Researcher: What is the target?

Modeller: A cytochrome c oxidase assembly factor 1-like protein from sea cucumbers of the order Aspidochirotida, possibly just one domain of it. The site is a largely nonpolar helical stretch and a neighbouring region of loop and strand.

Researcher: The target sequence is: MLTLYIHCRADMPLPLKTLRSIAVITGFATLGGATFFYKKIQDNLISGTYYSTSLMLLKEHEYAKELLGHPIKTKFIDLGDQFNVIDGEKGVAQLAIPLRGKKQNGTLYTWSTRTEPGADWTVEKVELQLKGSPRVETVYRKERTQVNAEQGDSR

The starting minibinder, 67 residues long, is: DEEEEFYVSPFEAALFILRKILRLFKKNPDPENRGLLREFKSFARFIASPISPFVDTEDFEEELDSA

Structure prediction before any mutation:
């Protein structure tokens, strides 16, 4: 159609400036929206008690605090990390929480479960892996029921 | 160096960014993100609808509907 050309001729300097302004506004709106949704995805991942409880357990673990150094800060979750699984329907939450400590960086791995949608999350295990080390330090493990009692039953 | 072939890029770039975010939702198919995904779809349509005269949005809108 010749409508665009005729429009440009009729309204001259404004149509070209207007088109550029629309493009700039669209760009900023899209980038702003993208940043907003990226942040909201992060906020949703970290909003569960599996996250806050795991960090509390880390902060109560004296040896882990010595390894990382105080203060310990969290970084954004790596959304591409295949370890990260939050399935509220199945009651499974696994999260790799990047950490920045005063002395060194690491990743906190947490495993949590819940019995049904809407129930409280129970943290099953929390492990710390320092950056560049294949070794993991167990920060917390929920005790399994009475294995020691069963083992010792020679009577 | 005509004006038509170089000024598709900003609207194409917007669509590209929206598609990248949609792919993040699809990679993490967490049911608890459904509310946020719905909000993103609304925002994506808000951006895509006005730019549809300047860029082909048909494939993106189909992908959006299927997510």
């Amino acid at each position: 159609m010749l409508t665009l050309y005729i429009h440009c001729r009729a309204d001259m300097p404004l149509p070209l400036k207007t088109l550029r302004s629309i493009a700039v506004i669209t760009g900023f709106a899209t980038l702003g929206g993208a940043t907003f949704f990226y942040k909201k995805i992060q906020d949703n991942l970290i909003s569960g008690t599996y996250y806050s409880t795991s960090l509390m357990l880390l902060k109560e673990h004296e040896y882990a605090k010595e390894l990382l150094g105080h203060p310990i800060k969290t970084k954004f979750i790596d959304l591409g990390d295949q370890f990260n699984v939050i399935d509220g329907e199945k009651g499974v939450a696994q999260l790799a929480i990047p950490l920045r400590g005063k002395k060194q960086n690491g990743t906190l791995y947490t495993w949590s479960t819940r019995t049904e949608p809407g129930a409280d999350w129970t943290v099953e295990k929390v492990e710390l892996q320092l950056k560049g080390s294949p070794r993991v330090e167990t920060v917390y493990r929920k005790e399994r029921t009475q294995v020691n009692a069963e083992q010792g039953d020679s009577r | 160096d005509e004006e038509e072939e170089f000024y598709v890029s900003p609207f194409e770039a917007a669509l590209f960014i929206l598609r990248k975010i949609l792919r993040l939702f699809k990679k993490n198919p967490d049911p608890e993100n459904r509310g946020l995904l719905r909000e993103f779809k609304s925002f994506a349509r808000f951006i895509a609808s006005p730019i549809s005269p300047f860029v082909d949005t048909e494939d993106f809108e189909e992908e959006l509907d299927s997510a």

How should I read your answers?

Modeller: Every structure and every change in binding is computed, and none is measured. Each design is compared with the baseline, the best design so far.

Researcher: What do Pro29→Lys and Arg45→Lys do to the binder?

Modeller: Neither original residue has a steady contact. Computed binding goes up, and this becomes the baseline. Lys29 forms backbone-to-backbone hydrogen bonds with the target's Ile86 and Gly88 and rests against Asp87, while Lys45 makes no lasting contact. Proline lacks a backbone NH, so removing it may let the loop pair with the target, although neither substitution is tested alone.

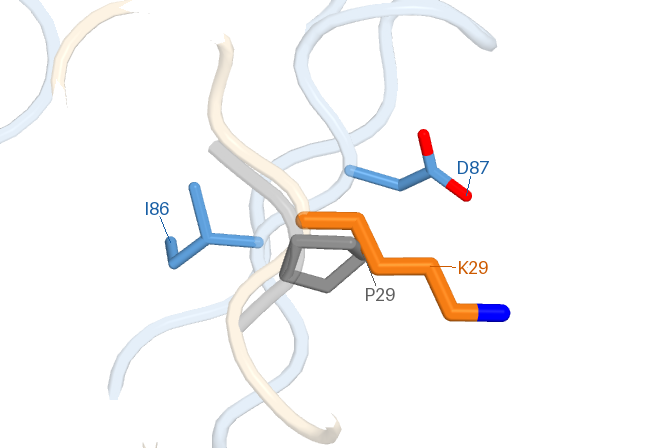
Pro29→Lys beside the target's Ile86 and Asp87, with the old side chain gray, the new one orange and target residues blue. These views use one predicted model apiece and draw its polar contacts as dashes; the text follows the consensus of the predictions, so the two can differ.

Researcher: What about Asn33→Leu?

Modeller: Asn33 hydrogen-bonds to the target's Asn44. The substitution is predicted to be neutral, so the baseline stays. Leucine leans on Asn44 and the binder shifts, suggesting that packing can replace this hydrogen bond.

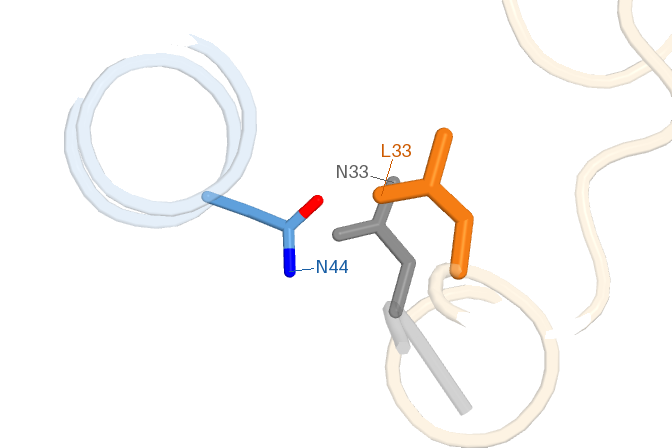
Asn33→Leu beside the target's Asn44.

Researcher: And Tyr7→Thr, Phe11→Tyr, Asn33→Ser and Phe54→Leu together?

Modeller: On the target, Tyr7 hydrogen-bonds to the Leu16 and Arg20 backbone and contacts Leu19, Arg20 and Ala23. Phe11 covers Ile22, Ala23 and Thr26, Asn33 bonds to Asn44, and Phe54 meets Leu19. This is expected to be a weaker binder and is dropped. Thr7 and Leu54 lose their contacts, Tyr11 loses Ile22, and Ser33 only grazes Asn44. The smaller side chains probably cover too little surface.

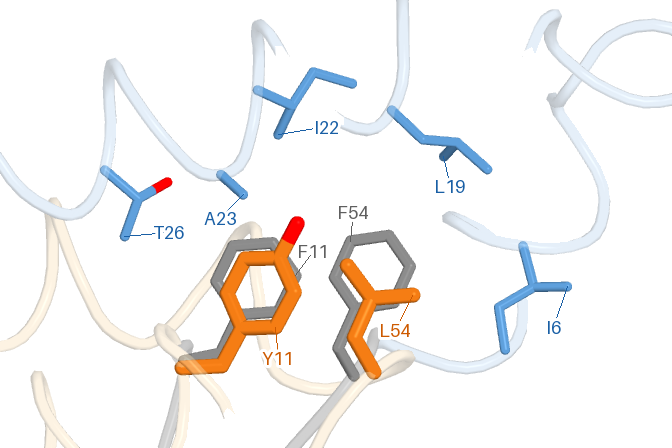
Phe11→Tyr and Phe54→Leu near the target's Leu19, Ile22, Ala23 and Thr26.

Researcher: What happens with Asp56→Pro?

Modeller: Asp56 sits in a binder loop with no steady target contact. Computed binding falls sharply, and the baseline stands. No reliable bound arrangement emerges, and the contacts do not explain why.

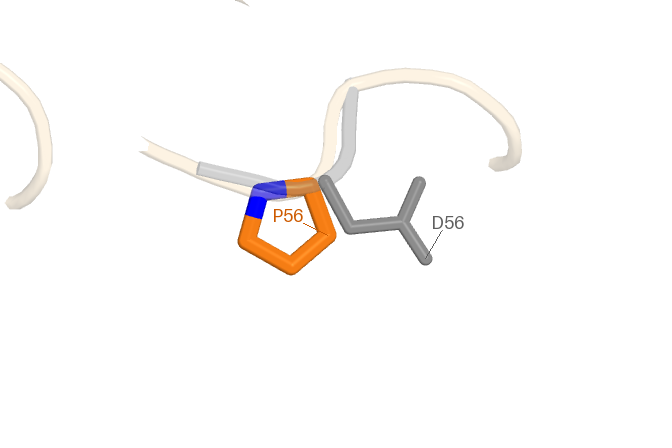
Asp56→Pro laid onto the earlier pose, with no target residue close enough to draw.

Researcher: How does Asn28→Tyr fare?

Modeller: Asn28, in the loop between the binder's helices, touches the target's Ile86. The design is expected to be a much stronger binder and becomes the baseline. Tyrosine nestles against the target's Leu45, Leu79, Asn84 and Ile86, hydrogen-bonding to Asn84 and the Leu79 backbone. Its ring probably fills a nonpolar hollow while also finding polar partners.

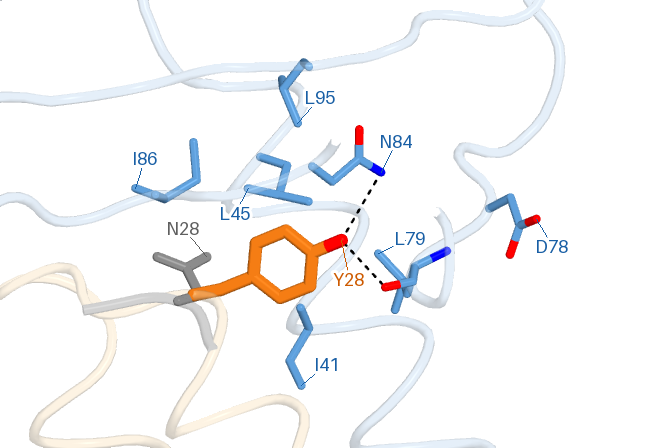
Asn28→Tyr among the target's Leu45, Leu79, Asn84 and Ile86.

Researcher: And Tyr28→Ala?

Modeller: That replaces the ring and hydroxyl occupying the hollow. It is predicted to be strongly deleterious, so tyrosine stays. Alanine makes no steady contact, the binder shifts, and its Lys27 loses hydrogen bonds to the backbone of the target's Leu79 and Asp81. Tyr28 appears to anchor its neighbours too.

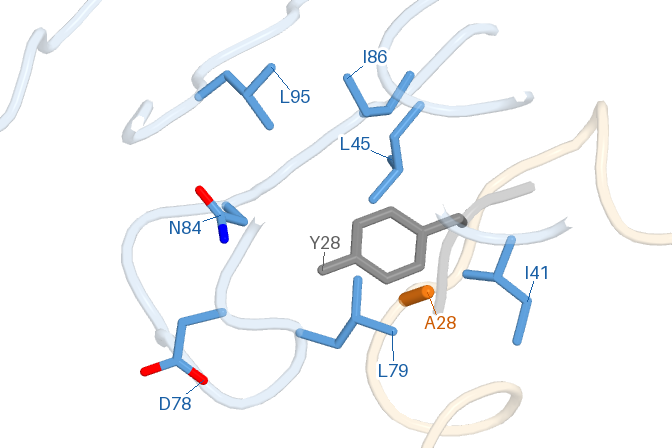
Tyr28→Ala among the target's Leu45, Leu79, Asn84 and Ile86.

Researcher: What of Phe25→Ile with Lys29→Val?

Modeller: Phe25 lies against the target's Phe37 and Ile41, and Lys29 pairs with the Ile86 and Gly88 backbone. Computed binding is about level, and neither is kept. Ile25 retains only Ile41, and Val29 loses the pairing, merely brushing Asn44. The binder's Ile21 picks up Phe37, which may compensate, but the pairing seems dispensable here.

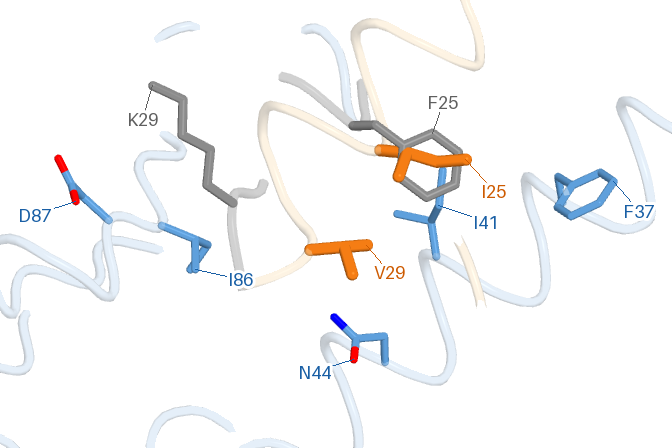
Lys29→Val and Phe25→Ile near the target's Phe37, Ile41, Asn44, Ile86 and Asp87.

Researcher: What does Leu36→Ala do?

Modeller: Leu36, on the binder's second helix, contacts the target's Phe37 and Lys40. The prediction is neutral, leaving the baseline in place. Alanine keeps only Lys40. Other binder residues also cover Phe37, perhaps making leucine's bulk redundant.

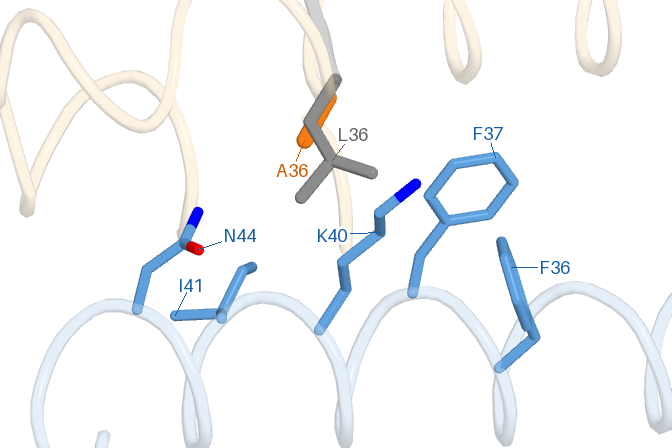
Leu36→Ala near the target's Phe37 and Lys40.

Researcher: And Lys20→Phe?

Modeller: Lys20, on the first helix, has no lasting target contact. Computed binding hardly moves, so lysine stays. The new ring reaches the target's Tyr38, but the binder's Phe11 loses Thr26, possibly offsetting the gain.

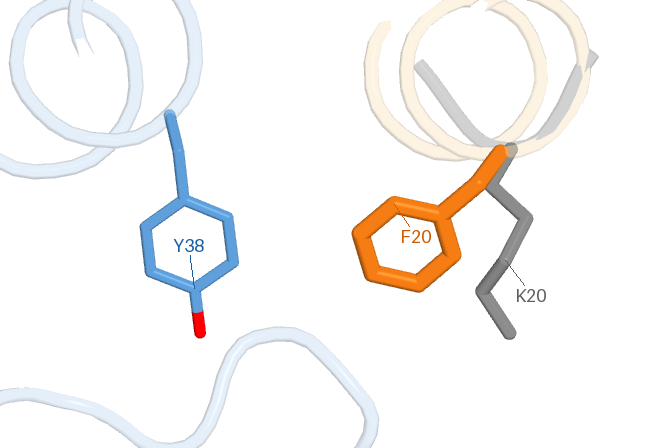
Lys20→Phe beside the target's Tyr38.

Researcher: What about Phe11→Tyr, Ile17→Ala, Lys27→Leu and Phe40→Lys?

Modeller: Phe11 covers the target's Leu19, Ile22, Ala23 and Thr26, Ile17 meets Thr30, and Phe40 meets Phe37. Lys27 hydrogen-bonds to the backbone of Leu79, Asp81 and Ile86. A much weaker binder is expected, and it is discarded. No dependable complex is predicted. Removing nonpolar packing and lysine's amino group together may be too much, though no single substitution can be blamed.

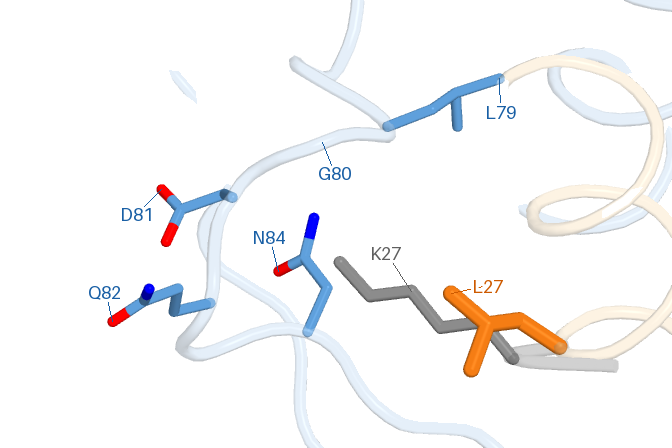
Lys27→Leu laid onto the earlier pose, near the target's Leu79, Asp81 and Asn84.

Researcher: And Tyr28→Trp, Glu39→Asp, Phe40→Ser and Phe54→Ile?

Modeller: Tyr28 fills the hollow, Glu39 and Phe40 touch the target's Phe37, and Phe54 rests on Leu14 and Leu19. Computed binding drops steeply, and the baseline holds. Again the binder finds no convincing placement. Tryptophan might fit the hollow poorly, or serine might leave Phe37 exposed, but these effects cannot be separated.

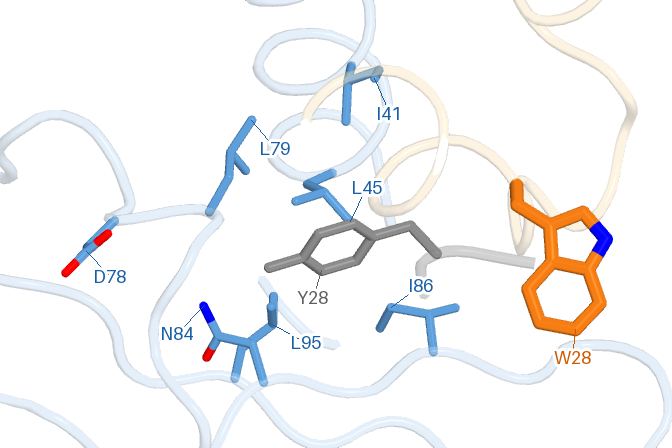
Tyr28→Trp laid onto the earlier pose, among the target's Leu45, Leu79, Asn84 and Ile86.

Researcher: How about Phe54→Tyr alone?

Modeller: Phe54 contacts the target's Leu14 and Leu19. The substitution is predicted to be neutral and is not adopted. Tyrosine keeps both contacts, so the ring presumably does the work and the hydroxyl adds little.

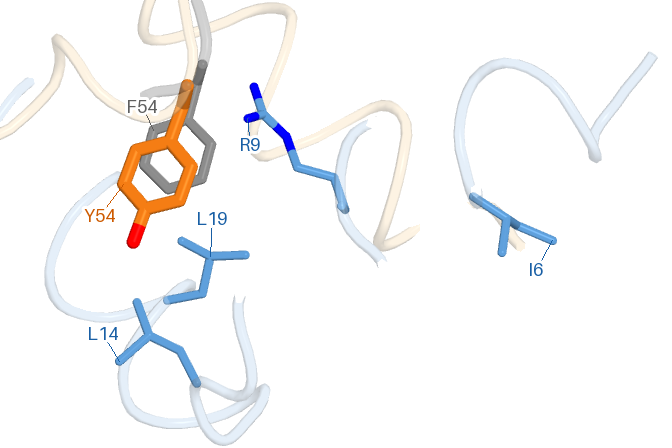
Phe54→Tyr beside the target's Leu14 and Leu19.

Researcher: What follows from Phe11→Tyr, Ile21→Arg, Glu39→Lys and Ile51→Phe?

Modeller: Phe11 spans the target's Leu19, Ile22, Ala23 and Thr26, while Ile21 touches Ala34, Glu39 touches Phe37, and Ile51 touches Thr26. Computed binding goes down, so these are left out. Arg21 gains Tyr38 and a hydrogen bond to the Ala34 backbone, and Lys39 keeps Phe37. However, Tyr11 retains only Thr26, which Phe51 scarcely reaches. Lost nonpolar packing probably outweighs the gains.

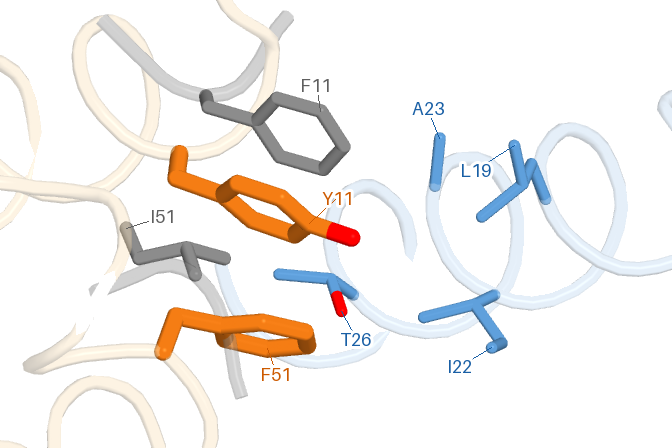
Phe11→Tyr and Ile51→Phe near the target's Leu19, Ile22, Ala23 and Thr26.

Researcher: And Leu36→Met with Ser49→Thr?

Modeller: Leu36 lies against the target's Phe37 and Lys40, while Ser49 has no steady partner. No real change in binding is predicted, and the baseline remains. Methionine preserves both contacts and threonine adds none, as suits such conservative substitutions.

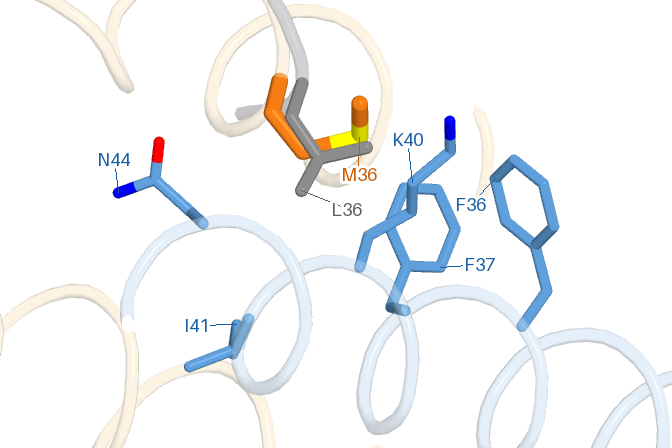
Leu36→Met near the target's Phe37 and Lys40.

Researcher: What does Ala14→His do?

Modeller: Ala14 faces the target's Thr30. Computed binding stays about the same, so alanine remains. Histidine contacts the target's Thr26 and Gly27, hydrogen-bonding to Thr26 and the Gly27 backbone. The binder's Phe11 loses Thr26, so this may simply trade one contact for another.

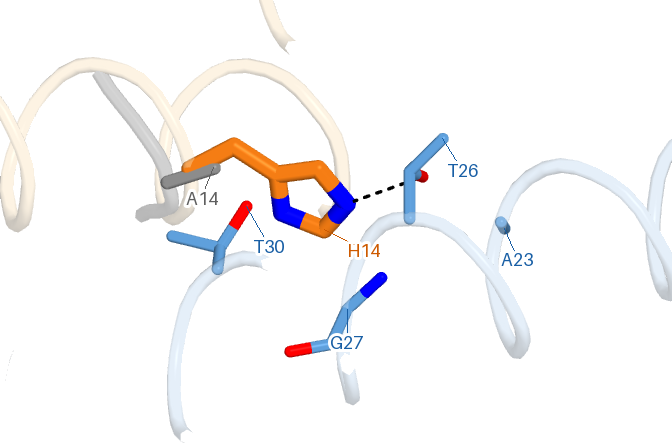
Ala14→His near the target's Thr26, Gly27 and Thr30.

Researcher: And Pro10→Gln, Ala14→His, Asn33→Leu and Asp56→Pro together?

Modeller: Pro10 touches the target's Ala23, Ala14 touches Thr30, Asn33 bonds to Asn44, and Asp56 has no partner. The combination is predicted to be beneficial and becomes the baseline. His14 hydrogen-bonds to Thr26 and contacts Gly27 and Thr30, Leu33 rests on Asn44, and Gln10 and Pro56 make no steady contact. The binder's Glu3 and Tyr7 now reach the target's Leu16, and Glu4 reaches Leu19. Removing Pro10 may let the first helix settle, but that is not tested alone. Context evidently matters: singly, on earlier baselines, His14 and Leu33 are predicted to be neutral and Pro56 strongly deleterious.

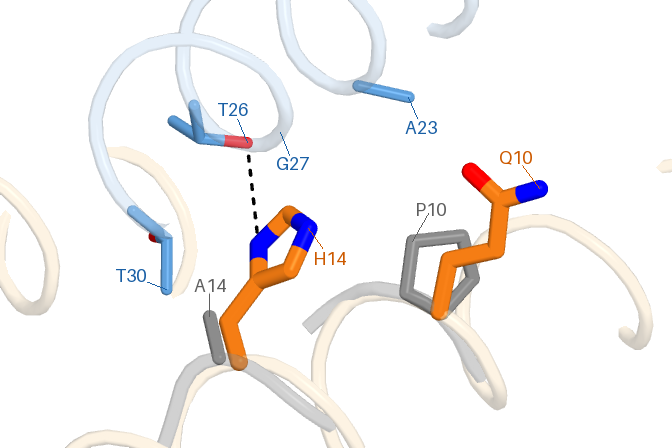
Ala14→His and Pro10→Gln near the target's Ala23, Thr26, Gly27 and Thr30.

Researcher: What about Phe11→Met with Pro50→Ala?

Modeller: Phe11 now covers the target's Leu19, Ile22 and Ala23, and Pro50 grazes Ile22 and Thr26. The pair is predicted to be neutral and is not kept. Methionine holds Leu19 and Ala23, and alanine's contacts are as faint as proline's. A flexible nonpolar chain seems adequate at position 11.

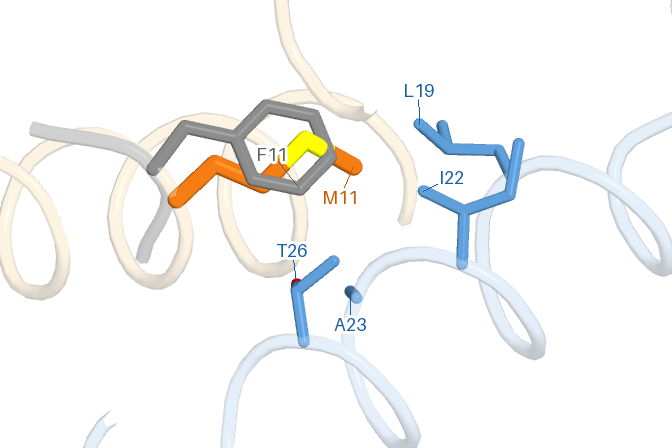
Phe11→Met near the target's Leu19, Ile22 and Ala23.

Researcher: And Leu33→Asn, Leu36→Phe, Glu39→Leu and Ile47→His?

Modeller: On the target, Leu33 meets Asn44, Leu36 meets Phe37 and Lys40, Glu39 meets Phe37, and Ile47 meets Ala29. This is expected to be a weaker binder, so the baseline stands. Asn33 regains its hydrogen bond, His47 bonds to Thr30 and the Thr26 backbone, and Leu39 keeps Phe37. But the new ring at 36 swaps the target's Phe37 for its Phe36, and the binder's Leu24 and Ile51 lose Tyr38 and Thr26 respectively. The hydrogen bonds may not repay the disturbed packing.

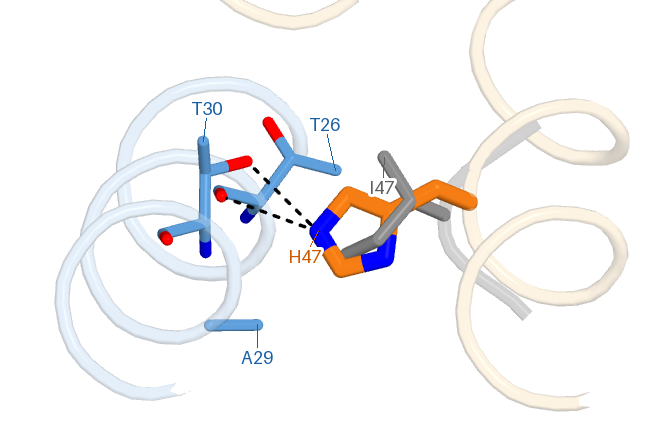
Ile47→His near the target's Thr26, Ala29 and Thr30.

Researcher: What of Phe11→Met, Glu32→Lys, Ser42→Lys and Pro50→Ala?

Modeller: Phe11 covers the target's Leu19, Ile22 and Ala23, Glu32 hydrogen-bonds to Asn44, Ser42 has no partner, and Pro50 brushes Ile22 and Thr26. Computed binding is essentially unchanged, as is the baseline. Met11 keeps only Ala23, Lys32 loses the hydrogen bond, and positions 42 and 50 behave as before. New contacts elsewhere, such as the binder's Leu33 with the target's Ile41, may make up the difference.

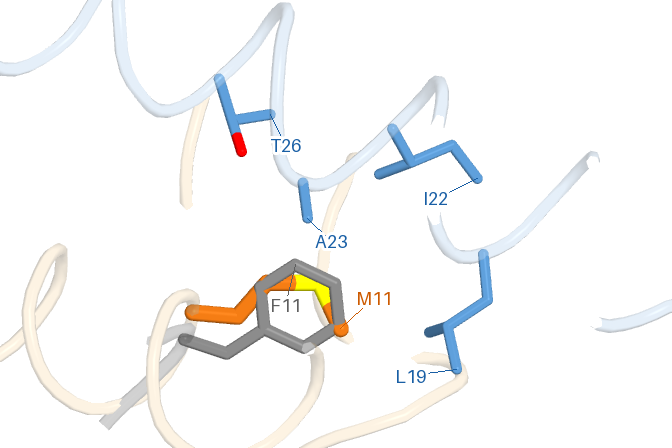
Phe11→Met near the target's Leu19, Ile22 and Ala23.

Researcher: Which design is best overall?

Modeller: The one carrying Pro10→Gln, Ala14→His, Asn28→Tyr, Pro29→Lys, Asn33→Leu, Arg45→Lys and Asp56→Pro. It has a confidently modelled interface and is expected to be a much stronger binder than the starting design.

Its sequence is: DEEEEFYVSQFEAHLFILRKILRLFKKYKDPELRGLLREFKSFAKFIASPISPFVPTEDFEEELDSA

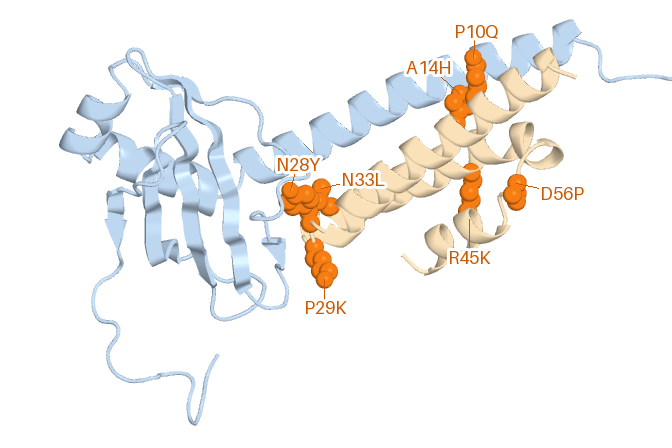
The final complex, with the target pale blue, the binder pale orange and side chains that differ from the start as orange spheres.

Researcher: So what does this target want from a binder?

Modeller: The predictions most clearly favor tyrosine at binder position 28, packing among the target's Leu45, Leu79 and Ile86 with hydrogen bonds to Asn84 and the Leu79 backbone. Beside it, Lys27 and Lys29 bond to the target's backbone, though the pairing at 29 appears replaceable.

Along the target helix, they favor broad, mostly nonpolar coverage: Tyr7, Phe11 and an aromatic ring at 54 around the target's Leu19, Ile17 and Ile21 against Thr30 and Ala34, and Phe25, Phe40 and Phe43 around Phe37. That evidence is softer, coming from contacts and combined substitutions. His14 offers a polar partner for the target's Thr26, and binder positions 20, 33 and 36 tolerate some variety.

The predictions argue against a small residue at 28, against stripping several large nonpolar side chains at once, and against gaining hydrogen bonds at the cost of packing. Tyrosine at 11 is suspect, appearing only in combinations predicted to be weaker, and proline at 56 is tolerated only alongside other substitutions.